Mutating a minibinder against very short patch repair endonuclease

The target is very short patch repair endonuclease, an enzyme that nicks DNA at T:G mismatches. Its sequence is: MTDVLTKEQRSYNMSQIRSKWTKQEWVIHNYLKSQKIRHTMHPNIEGKPDIILKDSNTAIFLDGCFWHKCPKCFKMPRTRTDFWKNKITKNITNDKKTTNRLRKNGYRVVRVWEHEIKKIEKSDLLRVFRIV

The starting design is a helical minibinder of 93 residues: GSEAEELQRRKKAALVALIKVLKRYVKKHPELVRELSRLEERVKTEDDPGVVEEVIDEAIRVIENYEKLKESTRALLTLMLILFRDHLKQVKQ

Every structure here is computed, and every statement about binding is inferred from those models without any measurement.

The design meets the target mainly through helix 4. Its L76, L79, M80, L83 and F84 lie against a hydrophobic surface formed by target I37, L53, I60, I120, L125, V128 and F129. Farther along, binder D86, H87, K89 and Q90 form hydrogen bonds with the patch around target Q35, D55 and S56. Helix 1 rests A14 on target I131, and E64 in helix 3 forms a salt bridge with target R108. All mutations are in the binder, and each round builds on the current lead, initially this design.

Round 1. A14L enlarges the helix 1 alanine that rests on target I131. Predicted affinity decreases sharply. The variant cannot be placed reliably on the target, so there are no new contacts to read, but leucine may need more room than this spot offers.

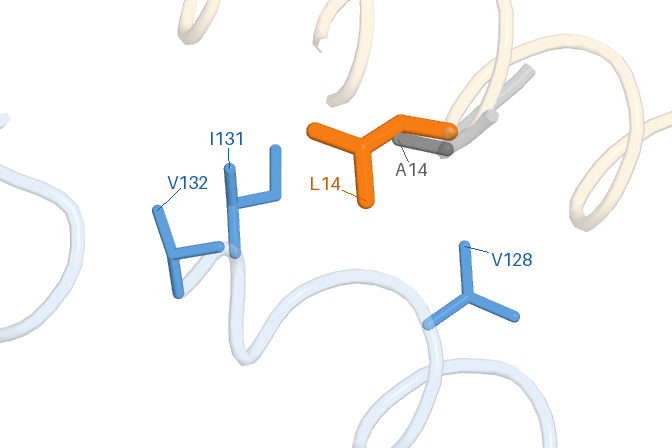
A14L is shown near target V128, I131 and V132, with the old side chain gray, the new one orange and target residues blue. Each close-up shows one of several predicted models, with close polar atoms joined by dashes; only those that persist from model to model count as bonds in the text.

Round 2. L18I, A75V, D86E and K89N come together. Binder L18 grazes target L125 and V128, and A75 grazes target V110 to V112, while D86 hydrogen-bonds to target S56 and K89 to the backbone of target D55. Computed binding goes far down. The model finds no dependable arrangement, and the loss cannot be assigned to any one mutation.

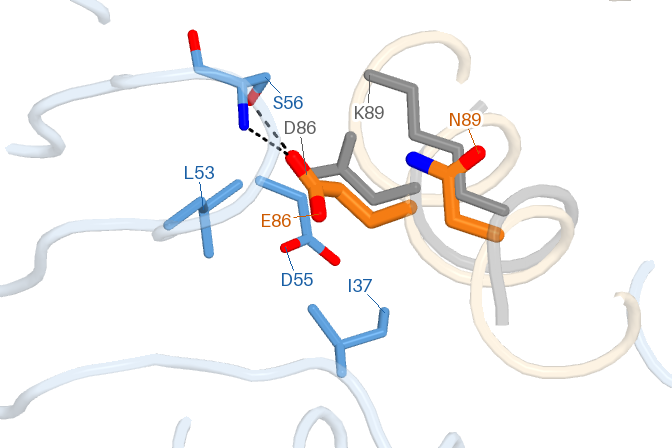
D86E and K89N appear with target I37, L53, D55 and S56.

Round 3. This round combines R24I, E64F, L83E and Q90H. Beforehand, R24 brushes target D124, E64 pairs with target R108, L83 sits against target I37 and L53, and Q90 touches target K36 and R38 while hydrogen-bonding to target D55. The predicted effect is strongly negative, leaving the binder's placement uncertain. Putting a charge on a hydrophobic surface through L83E is a plausible cause, though the other mutations could also contribute.

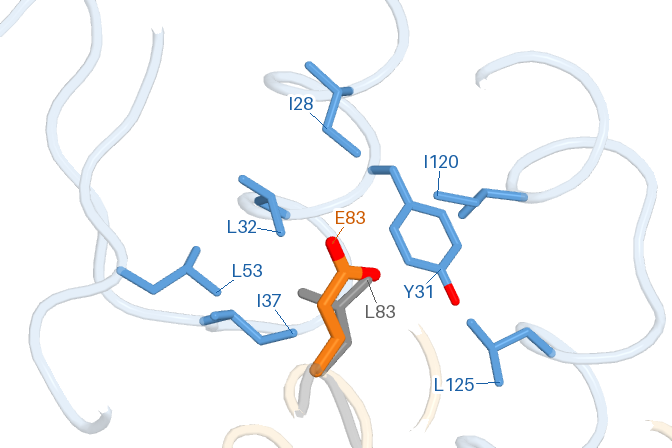
L83E, overlaid on the earlier design's pose, is shown among target I28, Y31, L32, I37, L53, I120 and L125.

Round 4. R10K exchanges one positive side chain for another in helix 1, where the arginine lightly touches target I131 and V132. Predicted affinity is essentially unchanged, and R10 stays. Lysine makes the same faint contacts, which suggests that either residue serves at this edge.

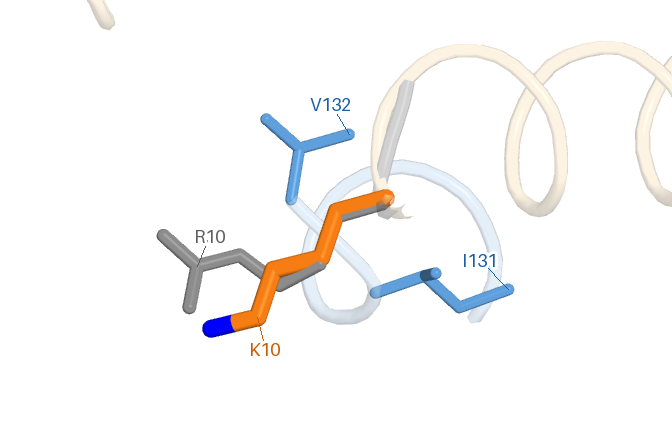
R10K is drawn beside target I131 and V132.

Round 5. S72R lengthens a helix 4 serine that only just reaches target W113 and E116. Predicted affinity increases, and this variant becomes the current lead. The arginine lies against target D63, R111 and W113 and forms a salt bridge with that aspartate. The charge pairing and added packing probably outweigh repulsion from target R111.

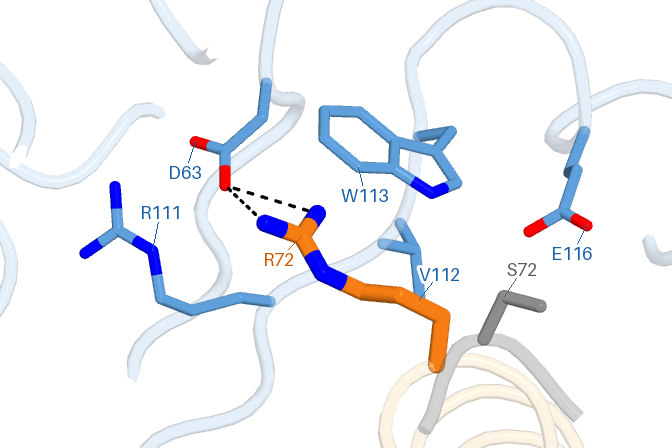
S72R is shown with target D63, R111, V112, W113 and E116.

Round 6. The mutations are R10F, L18V, A75D and L76Y. In the current lead, R10 rests on target I131 and L76 on target K119 and I120, while L18 skims target L125 and V128 and A75 skims target V110 to V112. Computed binding goes down steeply. No trustworthy complex emerges, so crowding by tyrosine or a poorly accommodated aspartate can only be guesses.

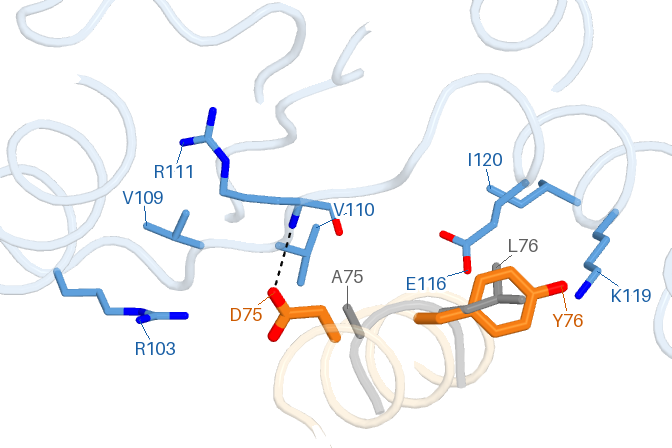
L76Y and A75D appear with target R103, V109, V110, R111, E116, K119 and I120.

Round 7. E64D shortens the helix 3 acid that pairs with target R108. The predicted effect is neutral, so E64 is retained. Aspartate keeps the salt bridge, suggesting that either length works. Binder R85 also ceases to sit near the positive charge of target R108, with no evident benefit.

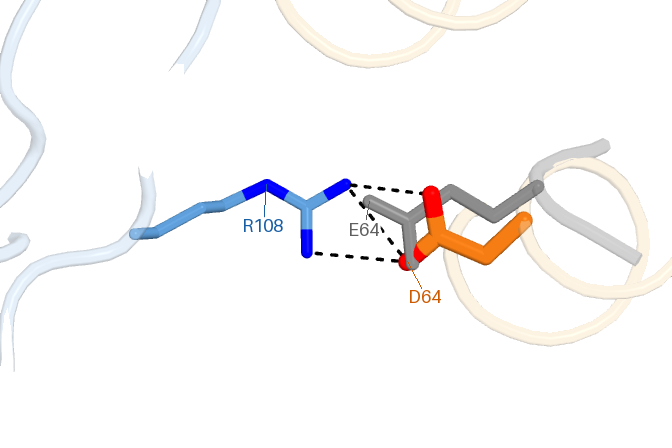
E64D is drawn with target R108.

Round 8. K11V replaces a helix 1 lysine in glancing contact with target V132. Predicted affinity decreases, although valine packs more closely against that same residue. The contacts do not explain the loss; valine's weaker preference for helices is one possibility.

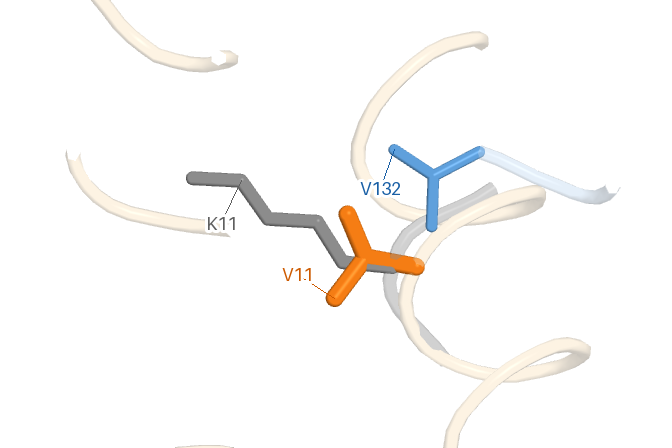
K11V is shown next to target V132.

Round 9. A75E puts an acid in place of the helix 4 alanine that skims the target strand at V110, R111 and V112. Computed binding goes down. The glutamate presses on target V110 without gaining a salt bridge, so the likely cost is partial burial of an unpaired charge.

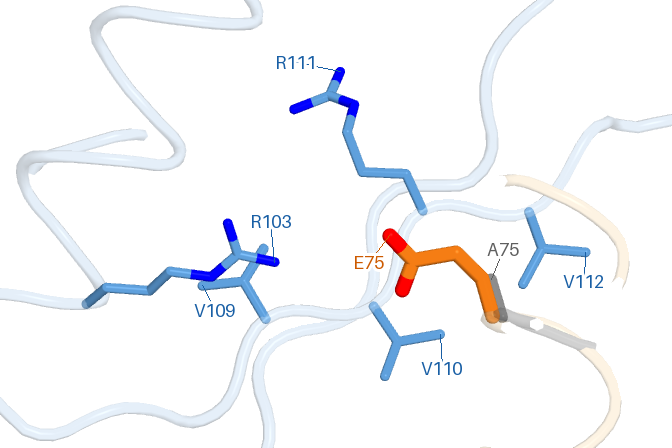
A75E appears alongside target R103, V109, V110, R111 and V112.

Round 10. A14Y places an aromatic ring where alanine meets target I131. The predicted effect is negative and large. Tyrosine contacts target I131 and V132 and hydrogen-bonds to the latter's backbone, while binder L83 gains contact with target L125 and binder H87 a hydrogen bond to target Q35. However, binder L79, F84 and L88 lose their packing against target I120, V128 and V132, respectively. Bulk at position 14 seems to unsettle helix 4, so a mutation must be judged across the whole interface.

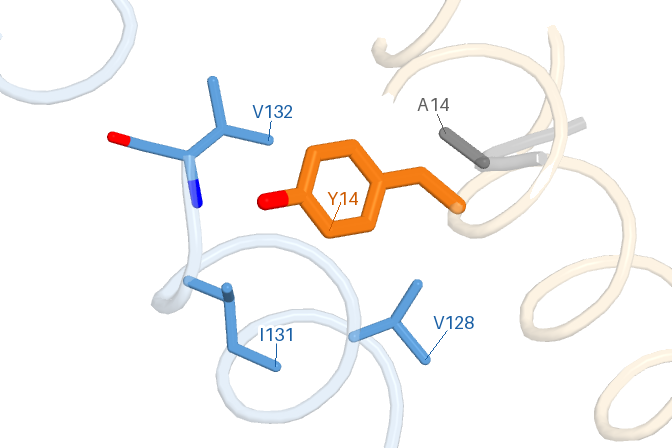
A14Y is shown with target V128, I131 and V132.

Round 11. D86E, now alone, extends the aspartate that touches target I37 and hydrogen-bonds to target S56. Predicted affinity decreases. Glutamate keeps both contacts and adds a bond to the backbone of target S56, but brings its charge close to target D55. Binder I82 loses contact with target R108, binder L83 with target L53, and the hydrogen bond from binder H87 leaves the backbone of target Q35 for its side chain. Repulsion and disturbed packing probably outweigh the extra bond.

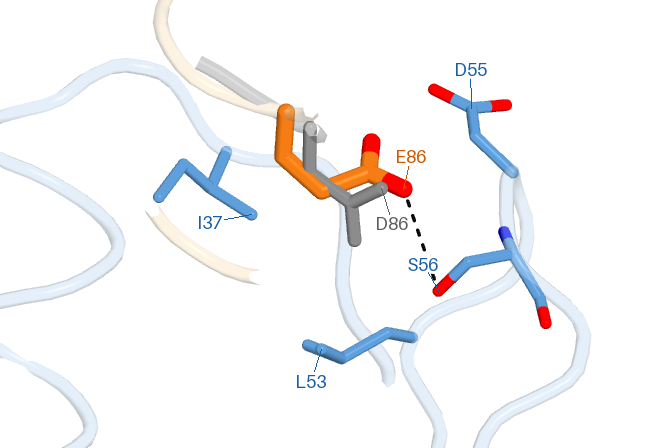
D86E is drawn among target I37, L53, D55 and S56.

Round 12. L79F changes the helix 4 leucine nestled against target I60, V110 and I120. Computed binding goes down by a wide margin. Phenylalanine keeps those partners and also reaches target I28 and V112, so the contacts alone do not account for the result. The rigid ring may fit this hydrophobic site less comfortably than leucine.

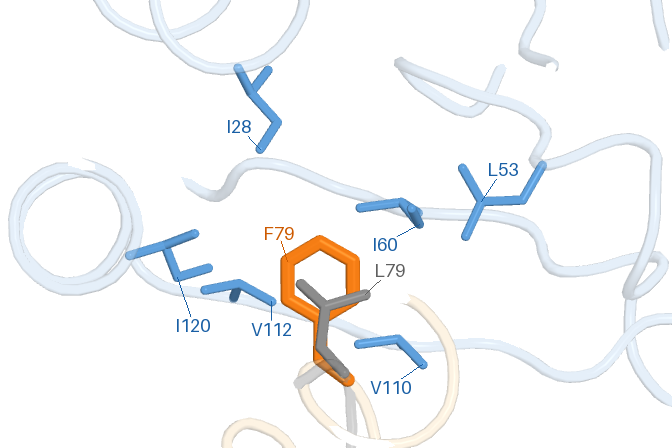
L79F appears with target I28, L53, I60, V110, V112 and I120.

Round 13. H87Y replaces a histidine that lies on target I37 and F129 and hydrogen-bonds to the backbone of target Q35. The predicted effect is positive, and Y87 joins R72 in the current lead. Tyrosine covers target Q35, I37, F129 and V132 and bonds to the backbone of target F129. Elsewhere, binder R10 gains contact with target V132, and binder D86 loses it with target I37. The larger ring likely suits this mostly nonpolar patch while still supplying a hydrogen bond.

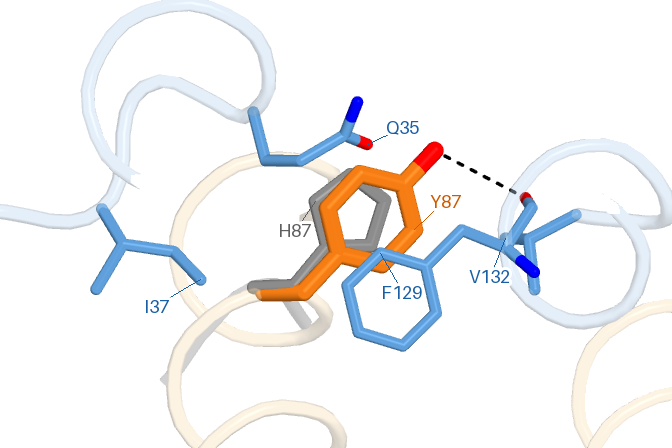
H87Y is shown with target Q35, I37, F129 and V132.

Round 14. V21R introduces a positive charge where a helix 1 valine touches target D124. Predicted affinity holds about level, and the mutation is not kept. Arginine forms a salt bridge with target D124 and reaches target V128, while binder L76 picks up target V112. The cost of desolvating and ordering a flexible side chain may cancel these gains.

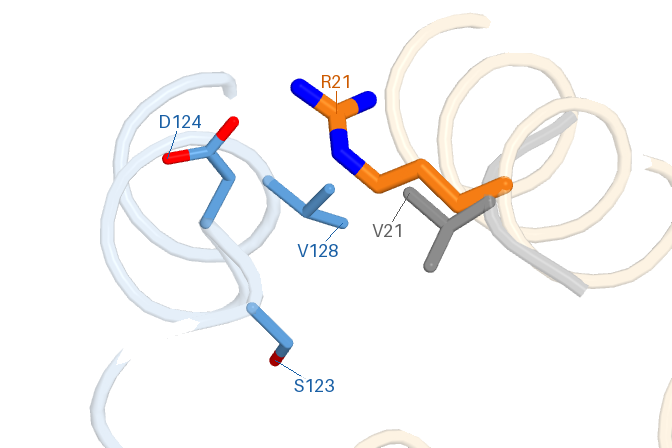
V21R is drawn near target S123, D124 and V128.

Round 15. K11R alters the lysine that brushes target V132. Computed binding stays about the same, and K11 remains. Arginine makes equally slight contact. Taken with K11V, this suggests that a long, positive, helix-friendly residue matters more here than close packing.

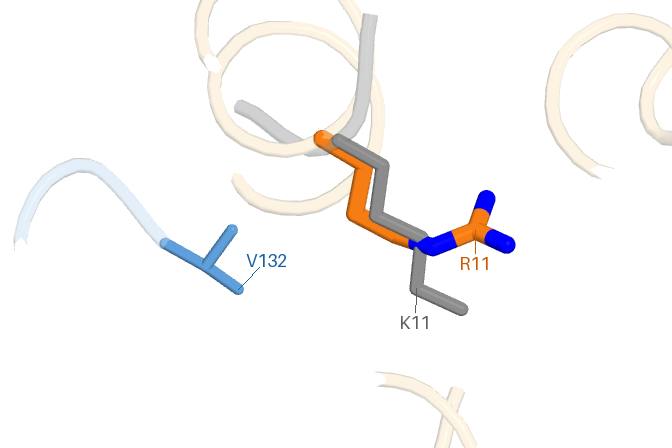
K11R appears beside target V132.

Round 16. V21I, Y25K, V62A and V91K are made together. Binder V21 touches target D124, Y25 grazes target K119, V62 in helix 3 has no consistent target contact, and V91 in the tail rests on target V132. Predicted affinity increases, and all four enter the current lead. Binder I21 and K91 keep the old partners, K25 just reaches target D124, and A62 still lacks a steady contact. Binder L76 gains target V112 and binder I82 gains target T58, while binder M80 loses target L125. Helix 4 may sit better, but no single mutation can take the credit.

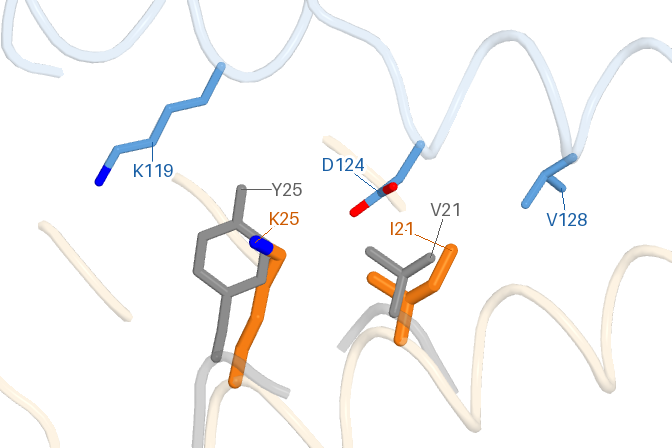
V21I and Y25K are shown with target K119, D124 and V128.

Round 17. D86L puts a nonpolar side chain in place of the aspartate that hydrogen-bonds to target S56. The predicted effect is negative. Leucine touches target I37, L53, D55 and S56 but cannot make that bond. Binder L76 also loses target V112, and binder I82 loses target T58 and R108. As with D86E, the result suggests that a short polar residue fits here with less disturbance to its neighbours.

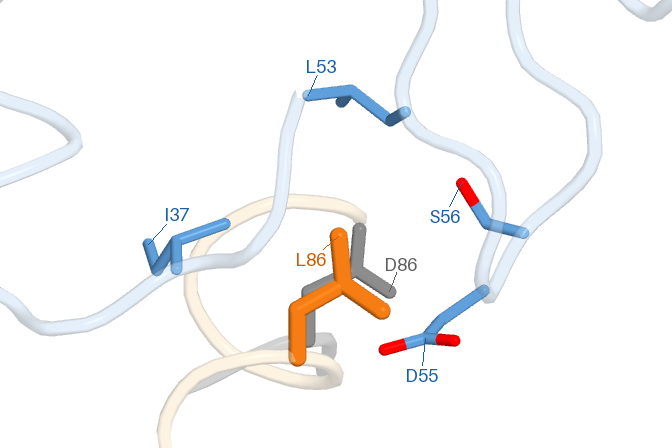
D86L is drawn with target I37, L53, D55 and S56.

The best design overall is the lead from round 16, carrying V21I, Y25K, V62A, S72R, H87Y and V91K. Its predicted affinity is far above that of the start, and its interface is modelled with confidence. Its sequence is: GSEAEELQRRKKAALVALIKILKRKVKKHPELVRELSRLEERVKTEDDPGVVEEVIDEAIRAIENYEKLKERTRALLTLMLILFRDYLKQKKQ

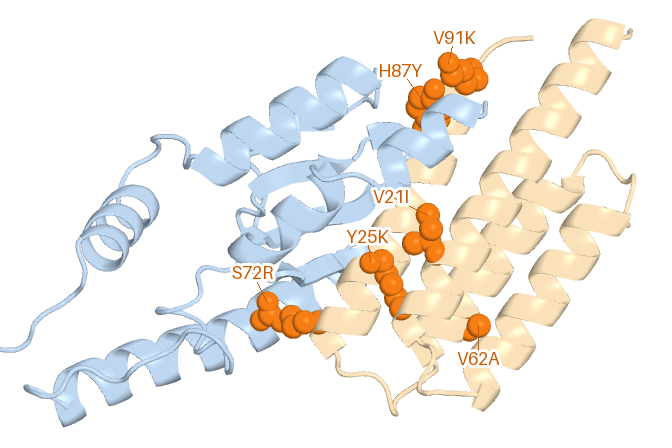
The whole final complex is shown with the target pale blue, the binder pale orange and the side chains that differ from the start as orange spheres.

Against this target, the predictions favor a helix whose hydrophobic face, made of L76, L79, I82, L83, F84 and L88, is flanked by well-matched polar contacts. The clearest individual gains come from arginine at 72, reaching target D63 and W113, and tyrosine at 87, spanning target I37, F129 and V132. The models prefer leucine to phenylalanine at 79, and aspartate at 86 for the bond to target S56. Either acid at 64 pairs with target R108, and lysine or arginine serves at 10 and 11. Binder I21, K25, A62 and K91 are supported only as a set.

The predictions argue against bulk at 14, valine at 11, an acid at 75 and, less certainly, a charge at 83. They favor added contacts when the hydrophobic face of helix 4 stays comfortably seated on the target.